# Review of a minibinder interface with replication factor A protein 3

The target was replication factor A protein 3 from Chlorellaceae, possibly a single domain of it, and the starting design was an 82-residue minibinder. Every structure and binding outcome here was computed, and none was measured experimentally.

Target sequence: MQGINISAPAPRVNFELLGQHIGKRVRLVGKVEGVQGNSLQLRAADDGIVTVALRGAAPSDLFIEVEGTVDSPTALREESSTGFGSNFDMANYNELCKLSHGEFRPLFV

Starting design: QSEIDLAEEEMKKNFGDDPEAVKEFSEFKKDYEKVMAKTKSDGKKKLIRKILKGALAGSGSKKAFLKNAKDARRVLRKLIAQ

Co-folded model of the target and the binder:
Amino acid sequence: MQGINISAPAPRVNFELLGQHIGKRVRLVGKVEGVQGNSLQLRAADDGIVTVALRGAAPSDLFIEVEGTVDSPTALREESSTGFGSNFDMANYNELCKLSHGEFRPLFV
Amino acid sequence: QSEIDLAEEEMKKNFGDDPEAVKEFSEFKKDYEKVMAKTKSDGKKKLIRKILKGALAGSGSKKAFLKNAKDARRVLRKLIAQ
């Protein structure tokens, strides 16, 4: 049965959820706190700091979504990213992250 | 209903008559109203309202709005299929 590979987006995570996805592809939205070389510091929706190994150029938006593979409970390797502008409702996004990992998880996979 | 109407006002405030934003929200609204009309469970109604808020989370960015609204519709379509 085909169709699985192209229909489901990677799960949304906040900082607390990263450790559940080690080795897996996730989506994380965060506020850019700083860039040092290829290392991006991204503040997640629950205020944890995620270290993102950048694939290329540093982001120009204040909020970005990074899609990538989780290397550790605090680190994510960028595979793609999308700029989300200078305003984003992180509190609401955090609720969505929690919702998608609870009893309604099957609707999000 | 009143929540979806308020959300529509917010979308219009942020994006005006932008064709892509208007179309995406219109499709989302159709799915949202269909699910809400058929849903009896308070728990599922609460889920659907959170999905609505998730669709608007990136309202300051058209790219974020379109991406989040499409993601929200995927979940709504699964609920419609149940």

The binder engaged mainly through helices 3 and 4. On helix 3, Leu47 lay against target Leu99, Phe104 and Phe108, while Lys50 formed a salt bridge with target Glu95. Ala57, in the connecting loop, met target Phe88. Helix 4 ran from target Phe84, past the charged Glu65, Arg12 and Arg27, to Leu107 near the target's C-terminus.

Each trial made one substitution in the binder and was compared with the reference, the leading design at that point.

## Helix 4 beside the target's strands

In trial 1, Ala64→Lys was predicted to weaken binding severely. The alanine had rested against target Phe84, and the variant could not be placed reliably. A long, charged side chain probably lacked room where the helix approached the ring.

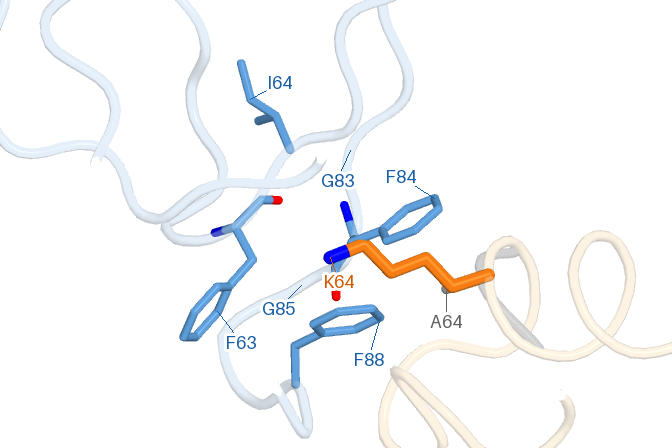
Ala64→Lys overlaid on the reference pose near target Gly83, Phe84 and Phe88, with the old side chain gray, the new one orange and target residues blue. Throughout, dashed lines are the polar contacts of just the one model drawn; the text goes by what most predictions agree on, which may be fewer bonds.

Ala64→Asn, in trial 2, was also predicted to be strongly deleterious, and its placement was uncertain. Asparagine is shorter than lysine and uncharged, so even modest polar bulk seemed to suit target Phe84 less than a methyl group did.

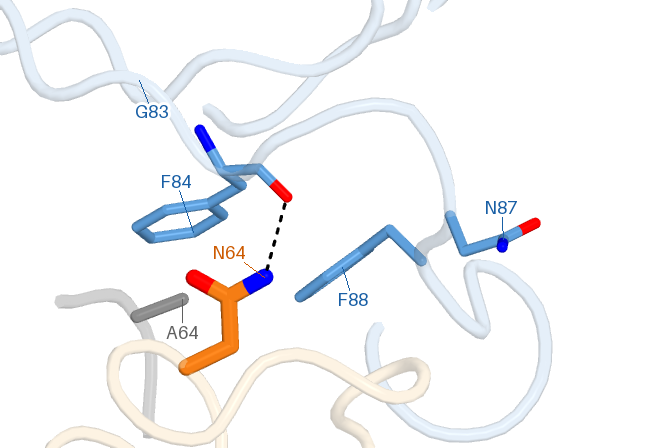
Ala64→Asn beside target Gly83, Phe84, Asn87 and Phe88.

Trial 3 introduced Lys67→Asn, and the variant was predicted to bind more weakly. Lysine had formed a salt bridge with target Glu65, hydrogen-bonded to Thr82 and leaned on Phe84. Asparagine made no consistent contact, presumably lacking the reach and charge. Binder Ala57 also lost its backbone hydrogen bond to target Asp89, and new bonds to target Asn92 and Arg12 did not compensate.

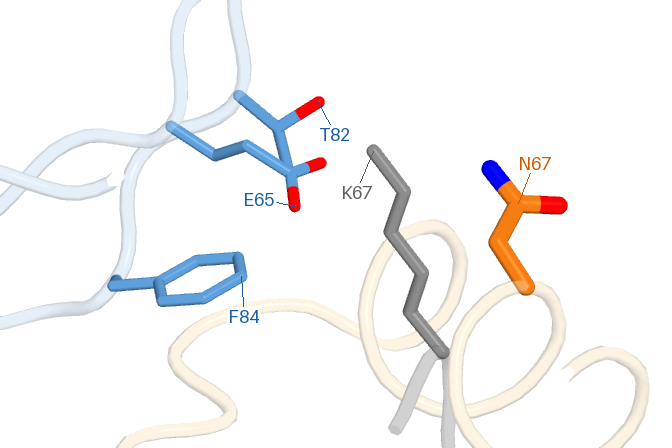
Lys67→Asn with target Glu65, Thr82 and Phe84.

The substitution in trial 4, Ala64→Arg, was expected to hurt badly. Again no dependable binding arrangement emerged. All the replacements at this position were larger and more polar than alanine, so crowding at target Phe84 and the cost of burying a polar group were both plausible causes.

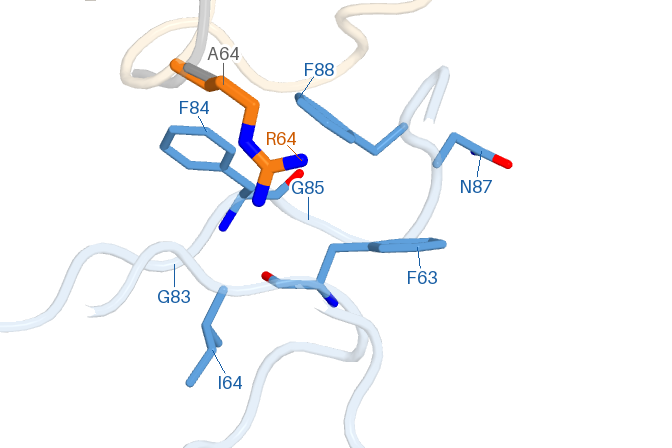
Ala64→Arg overlaid on the reference pose near target Phe84, Gly85 and Phe88.

## Helix 3 and the target's helical face

Trial 5 tested Lys46→Tyr, which was predicted to strengthen binding. The lysine had made no lasting contact, whereas tyrosine hydrogen-bonded to target Glu95 and lay against Leu99. A ring tipped with a hydroxyl likely suited this pairing of a nonpolar side chain and an acid.

Nearby, binder Lys44 gained contact with target Phe104, and binder Lys50 lost its Glu95 salt bridge but gained a backbone hydrogen bond with target Asn92. The binder's loop gave up contacts with target Asp89 and Phe84. This variant became the reference.

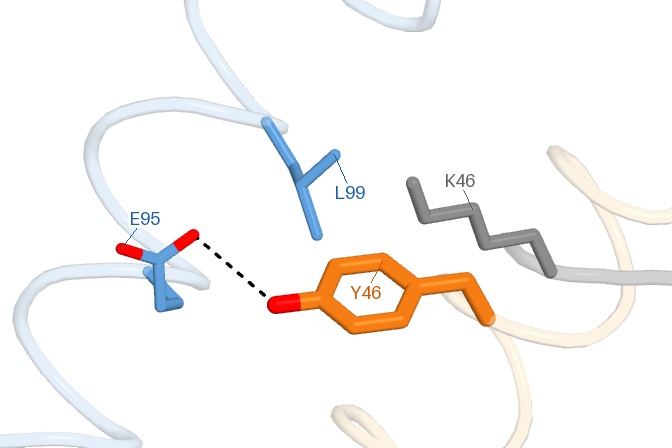
Lys46→Tyr with target Glu95 and Leu99.

## Helix 4 and the binder's C-terminus

With Phe65→Lys, trial 6 was predicted to bind far worse. The phenylalanine had no regular contact with the target, yet the variant had no trustworthy docked position. The ring may have supported the binder's own fold, a role poorly filled by a charged side chain.

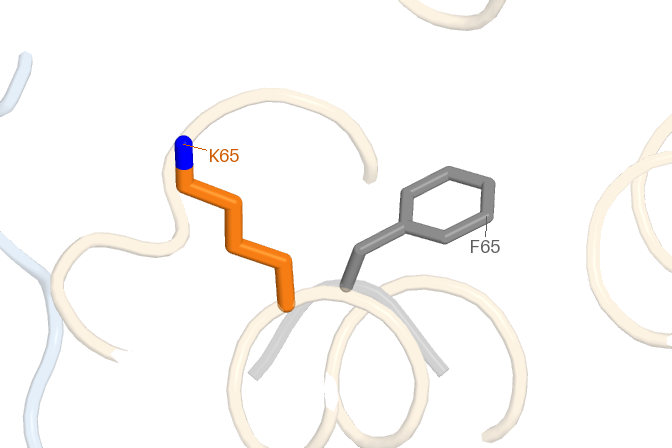
Phe65→Lys overlaid on the reference pose, with no target residue close enough to draw.

Leu79→Pro was predicted to be neutral in trial 7. Proline only grazed target Leu107, which leucine had pressed against, but binder Ile80 took up that contact. Binder Ser61 and Lys63 also reached target Phe84 and Thr82, respectively. Proline disrupts helices, but perhaps cost little so near the chain's end. The substitution was not kept.

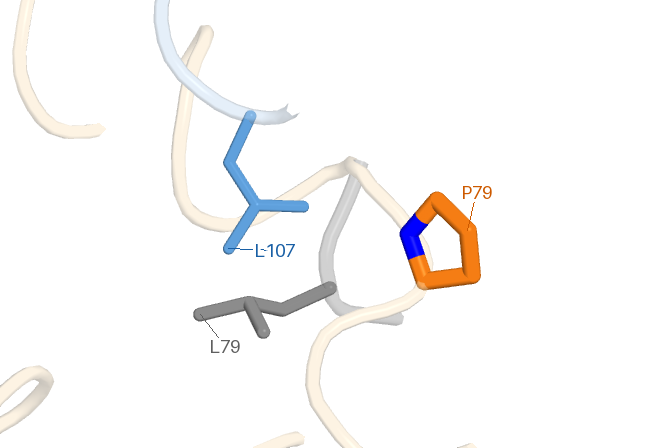
Leu79→Pro next to target Leu107.

In trial 8, Gln82→Trp was expected to hurt binding. The terminal glutamine had brushed target Leu107, while tryptophan lay against target Asn92 and Leu96 with the binder docked differently. The exposed ring may have favored a competing, poorer arrangement.

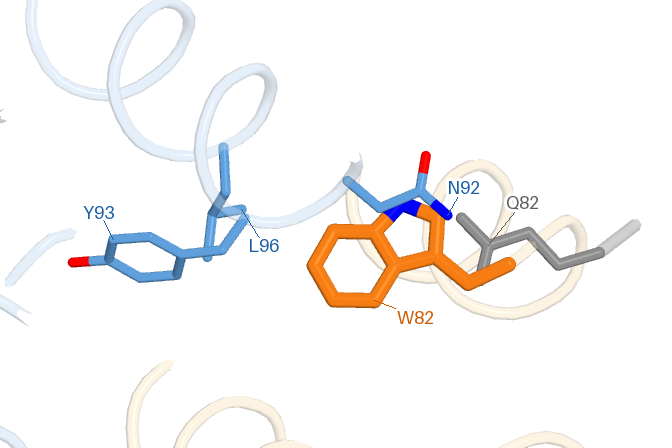
Gln82→Trp near target Asn92, Tyr93 and Leu96, with the old binder overlaid on the new pose.

## The connecting loop and the central polar patch

Trial 9 made the substitution Ala57→Ser, and the design was predicted to bind more tightly. Serine kept alanine's contact with target Phe88, and binder Lys63 gained one with target Thr82. The hydroxyl showed no new bond to the target, so the contacts did not fully explain the gain. Ser57 joined Tyr46 in the reference.

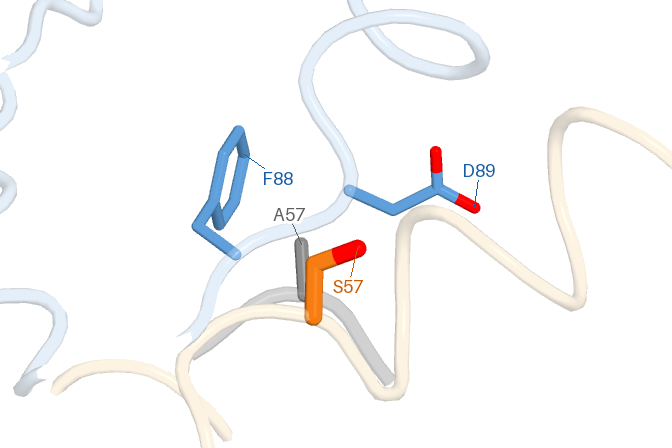
Ala57→Ser beside target Phe88 and Asp89.

Asp71→Ala, in trial 10, was predicted to be highly deleterious. The aspartate on helix 4 had formed a salt bridge with target Arg27, and without it the complex could not be modelled with confidence. Alanine offered the arginine neither charge nor a side-chain hydrogen bond.

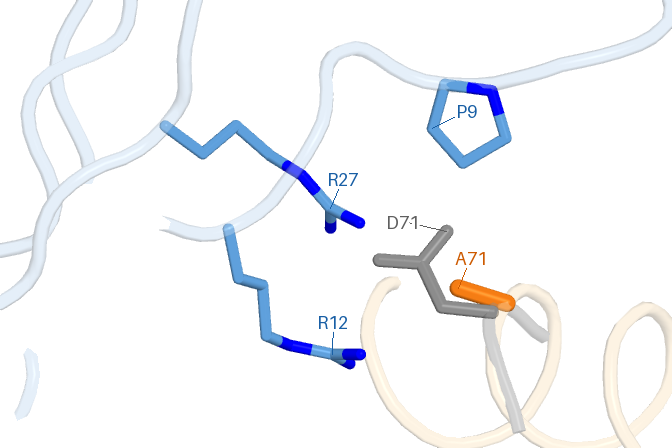
Asp71→Ala overlaid on the reference pose near target Pro9, Arg12 and Arg27.

For Asp71→Asn in trial 11, the prediction was again much weaker binding, with an uncertain placement. Asparagine preserves aspartate's size and can still hydrogen-bond, which suggested that the negative charge was what mattered opposite target Arg27.

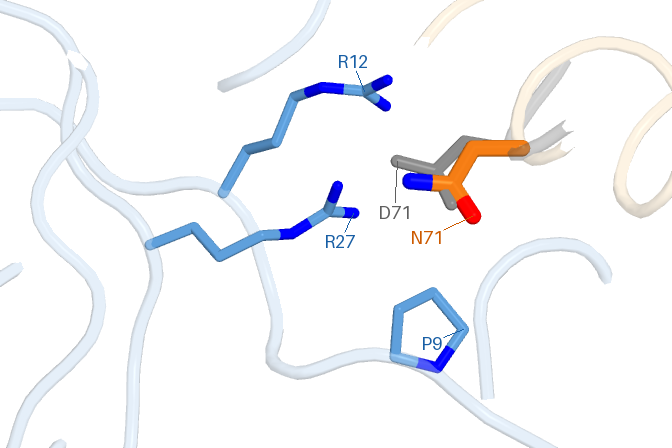
Asp71→Asn overlaid on the reference pose near target Pro9, Arg12 and Arg27.

Trial 12 introduced Gly54→Asp, which was predicted to leave binding about unchanged. Glycine, on helix 3, had only skimmed target Asn92 and Leu96. Aspartate formed a salt bridge with target Arg12 and touched Leu96, while binder Asn68 gained a hydrogen bond to Arg12. The cost of stripping water from a carboxylate beside leucine may have offset these gains, and glycine was retained.

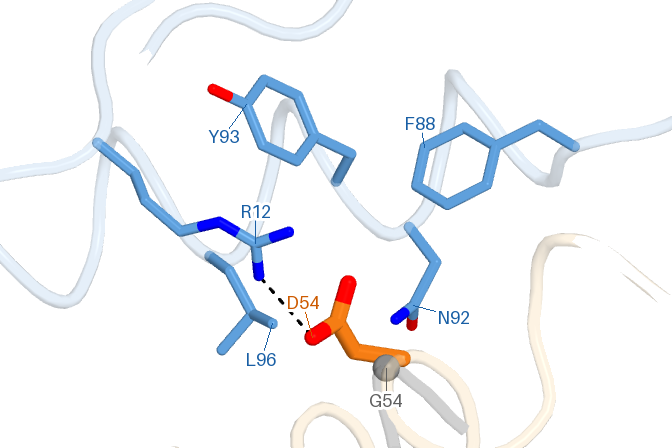
Gly54→Asp among target Arg12, Phe88, Asn92, Tyr93 and Leu96.

## Around the target's C-terminal helices

In trial 13, the Leu79→Phe variant was predicted to bind worse. Phenylalanine kept the contact with target Leu107, and binder Val75 gained one there, so the contacts did not account for the decline. Since proline had been tolerated, the larger ring may have fitted awkwardly.

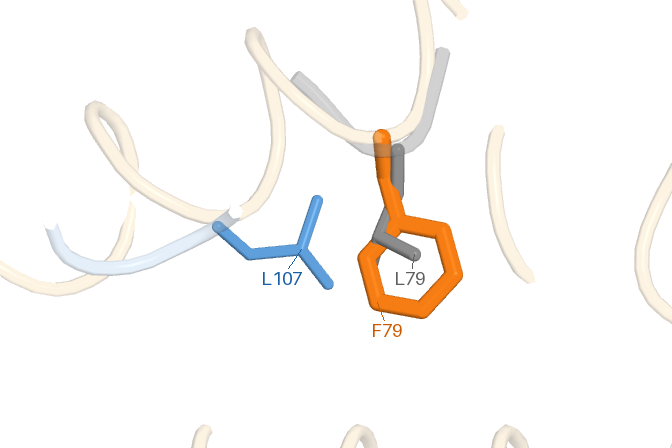
Leu79→Phe next to target Leu107.

Ile51→Ser, the substitution in trial 14, was predicted to be neutral. Both side chains made only slight contact with target Leu96, suggesting that this helix 3 position contributed little directly. Binder Lys50 lost its contact with Leu96, while binder Ser61 gained one with target Phe84. The reference stayed the same.

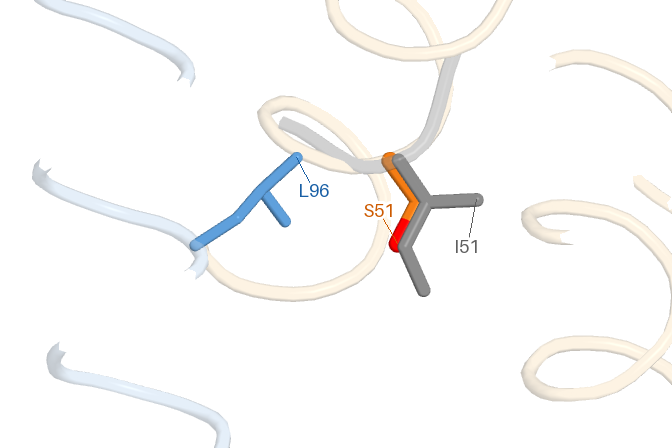
Ile51→Ser near target Leu96.

Trial 15 tested Gln82→Phe, which was predicted to weaken binding. The ring sat more firmly against target Leu107 than glutamine had, leaving the loss unexplained by the contacts. As with tryptophan, an aromatic side chain seemed a poor match for the binder's terminus.

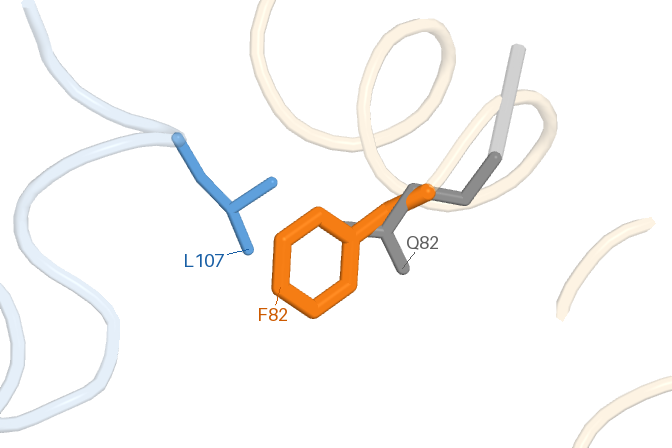
Gln82→Phe beside target Leu107.

Lys78→Val was expected to hurt greatly in trial 16. Lysine had stretched along target Leu107 to hydrogen-bond with the backbone of Pro106 and Val109, and the valine variant had no reliable placement. Valine is short, lacks a side-chain donor and favors helices less, any of which could have loosened this end of helix 4.

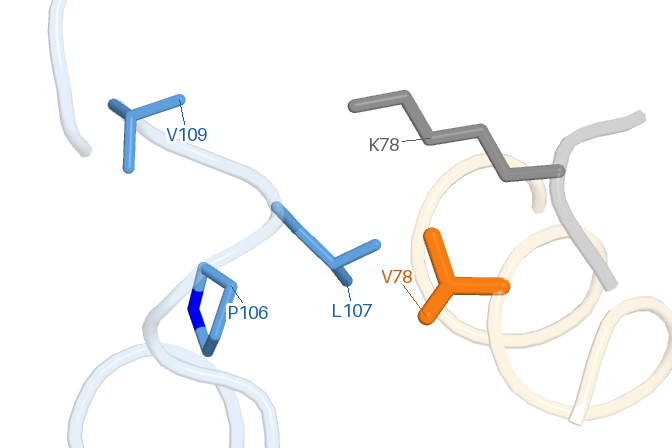
Lys78→Val with target Pro106, Leu107 and Val109.

In trial 17, Lys44→Leu was predicted to bind far more weakly. Lysine had rested against target Phe104, whereas leucine met target Phe88 and Asp89 in a different docking arrangement. A new hydrophobic spot on helix 3 may have drawn the binder away from its earlier position.

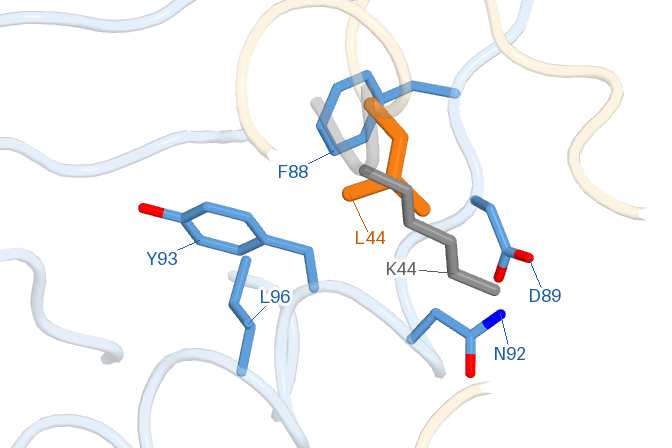
Lys44→Leu near target Phe88, Asp89, Asn92 and Leu96, with the old binder overlaid on the new pose.

## The resulting design

The best design carried Lys46→Tyr and Ala57→Ser. It was predicted to bind far better than the starting design, through a confidently modelled interface.

Final design: QSEIDLAEEEMKKNFGDDPEAVKEFSEFKKDYEKVMAKTKSDGKKYLIRKILKGALSGSGSKKAFLKNAKDARRVLRKLIAQ

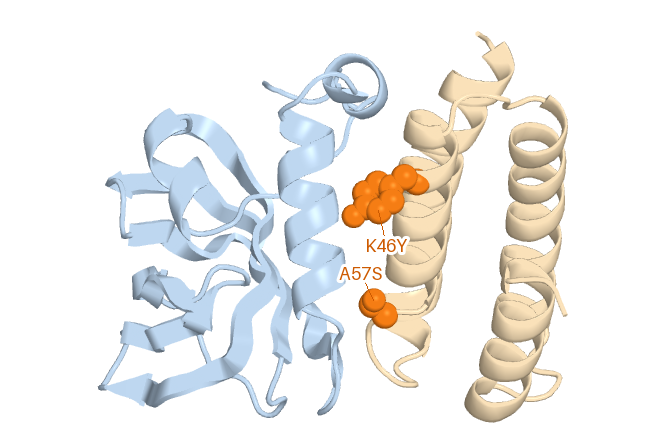
The final complex, with the target pale blue, the binder pale orange and the substituted side chains as orange spheres.

## What the target wanted from a binder

On helix 4, the predictions favored small, nonpolar Ala64 against target Phe84 and negatively charged Asp71 opposite target Arg27. They also favored long, positive side chains: Lys67 for target Glu65, and Lys78 for the target's C-terminal backbone.

On helix 3, they favored Tyr46 spanning target Glu95 and Leu99, with Lys44 beside target Phe104. In the loop, Ser57 was preferred to alanine at target Phe88. Binder Leu47, Lys50, Lys53, Arg74 and Val75 also contributed modelled contacts but were never varied.

The predictions argued against larger polar residues at binder position 64, removing the charge at 67, 71 or 78, leucine at 44, lysine in place of Phe65, and aromatic rings at 79 or 82. Positions 51 and 54 tolerated the substitutions tried, without predicted benefit.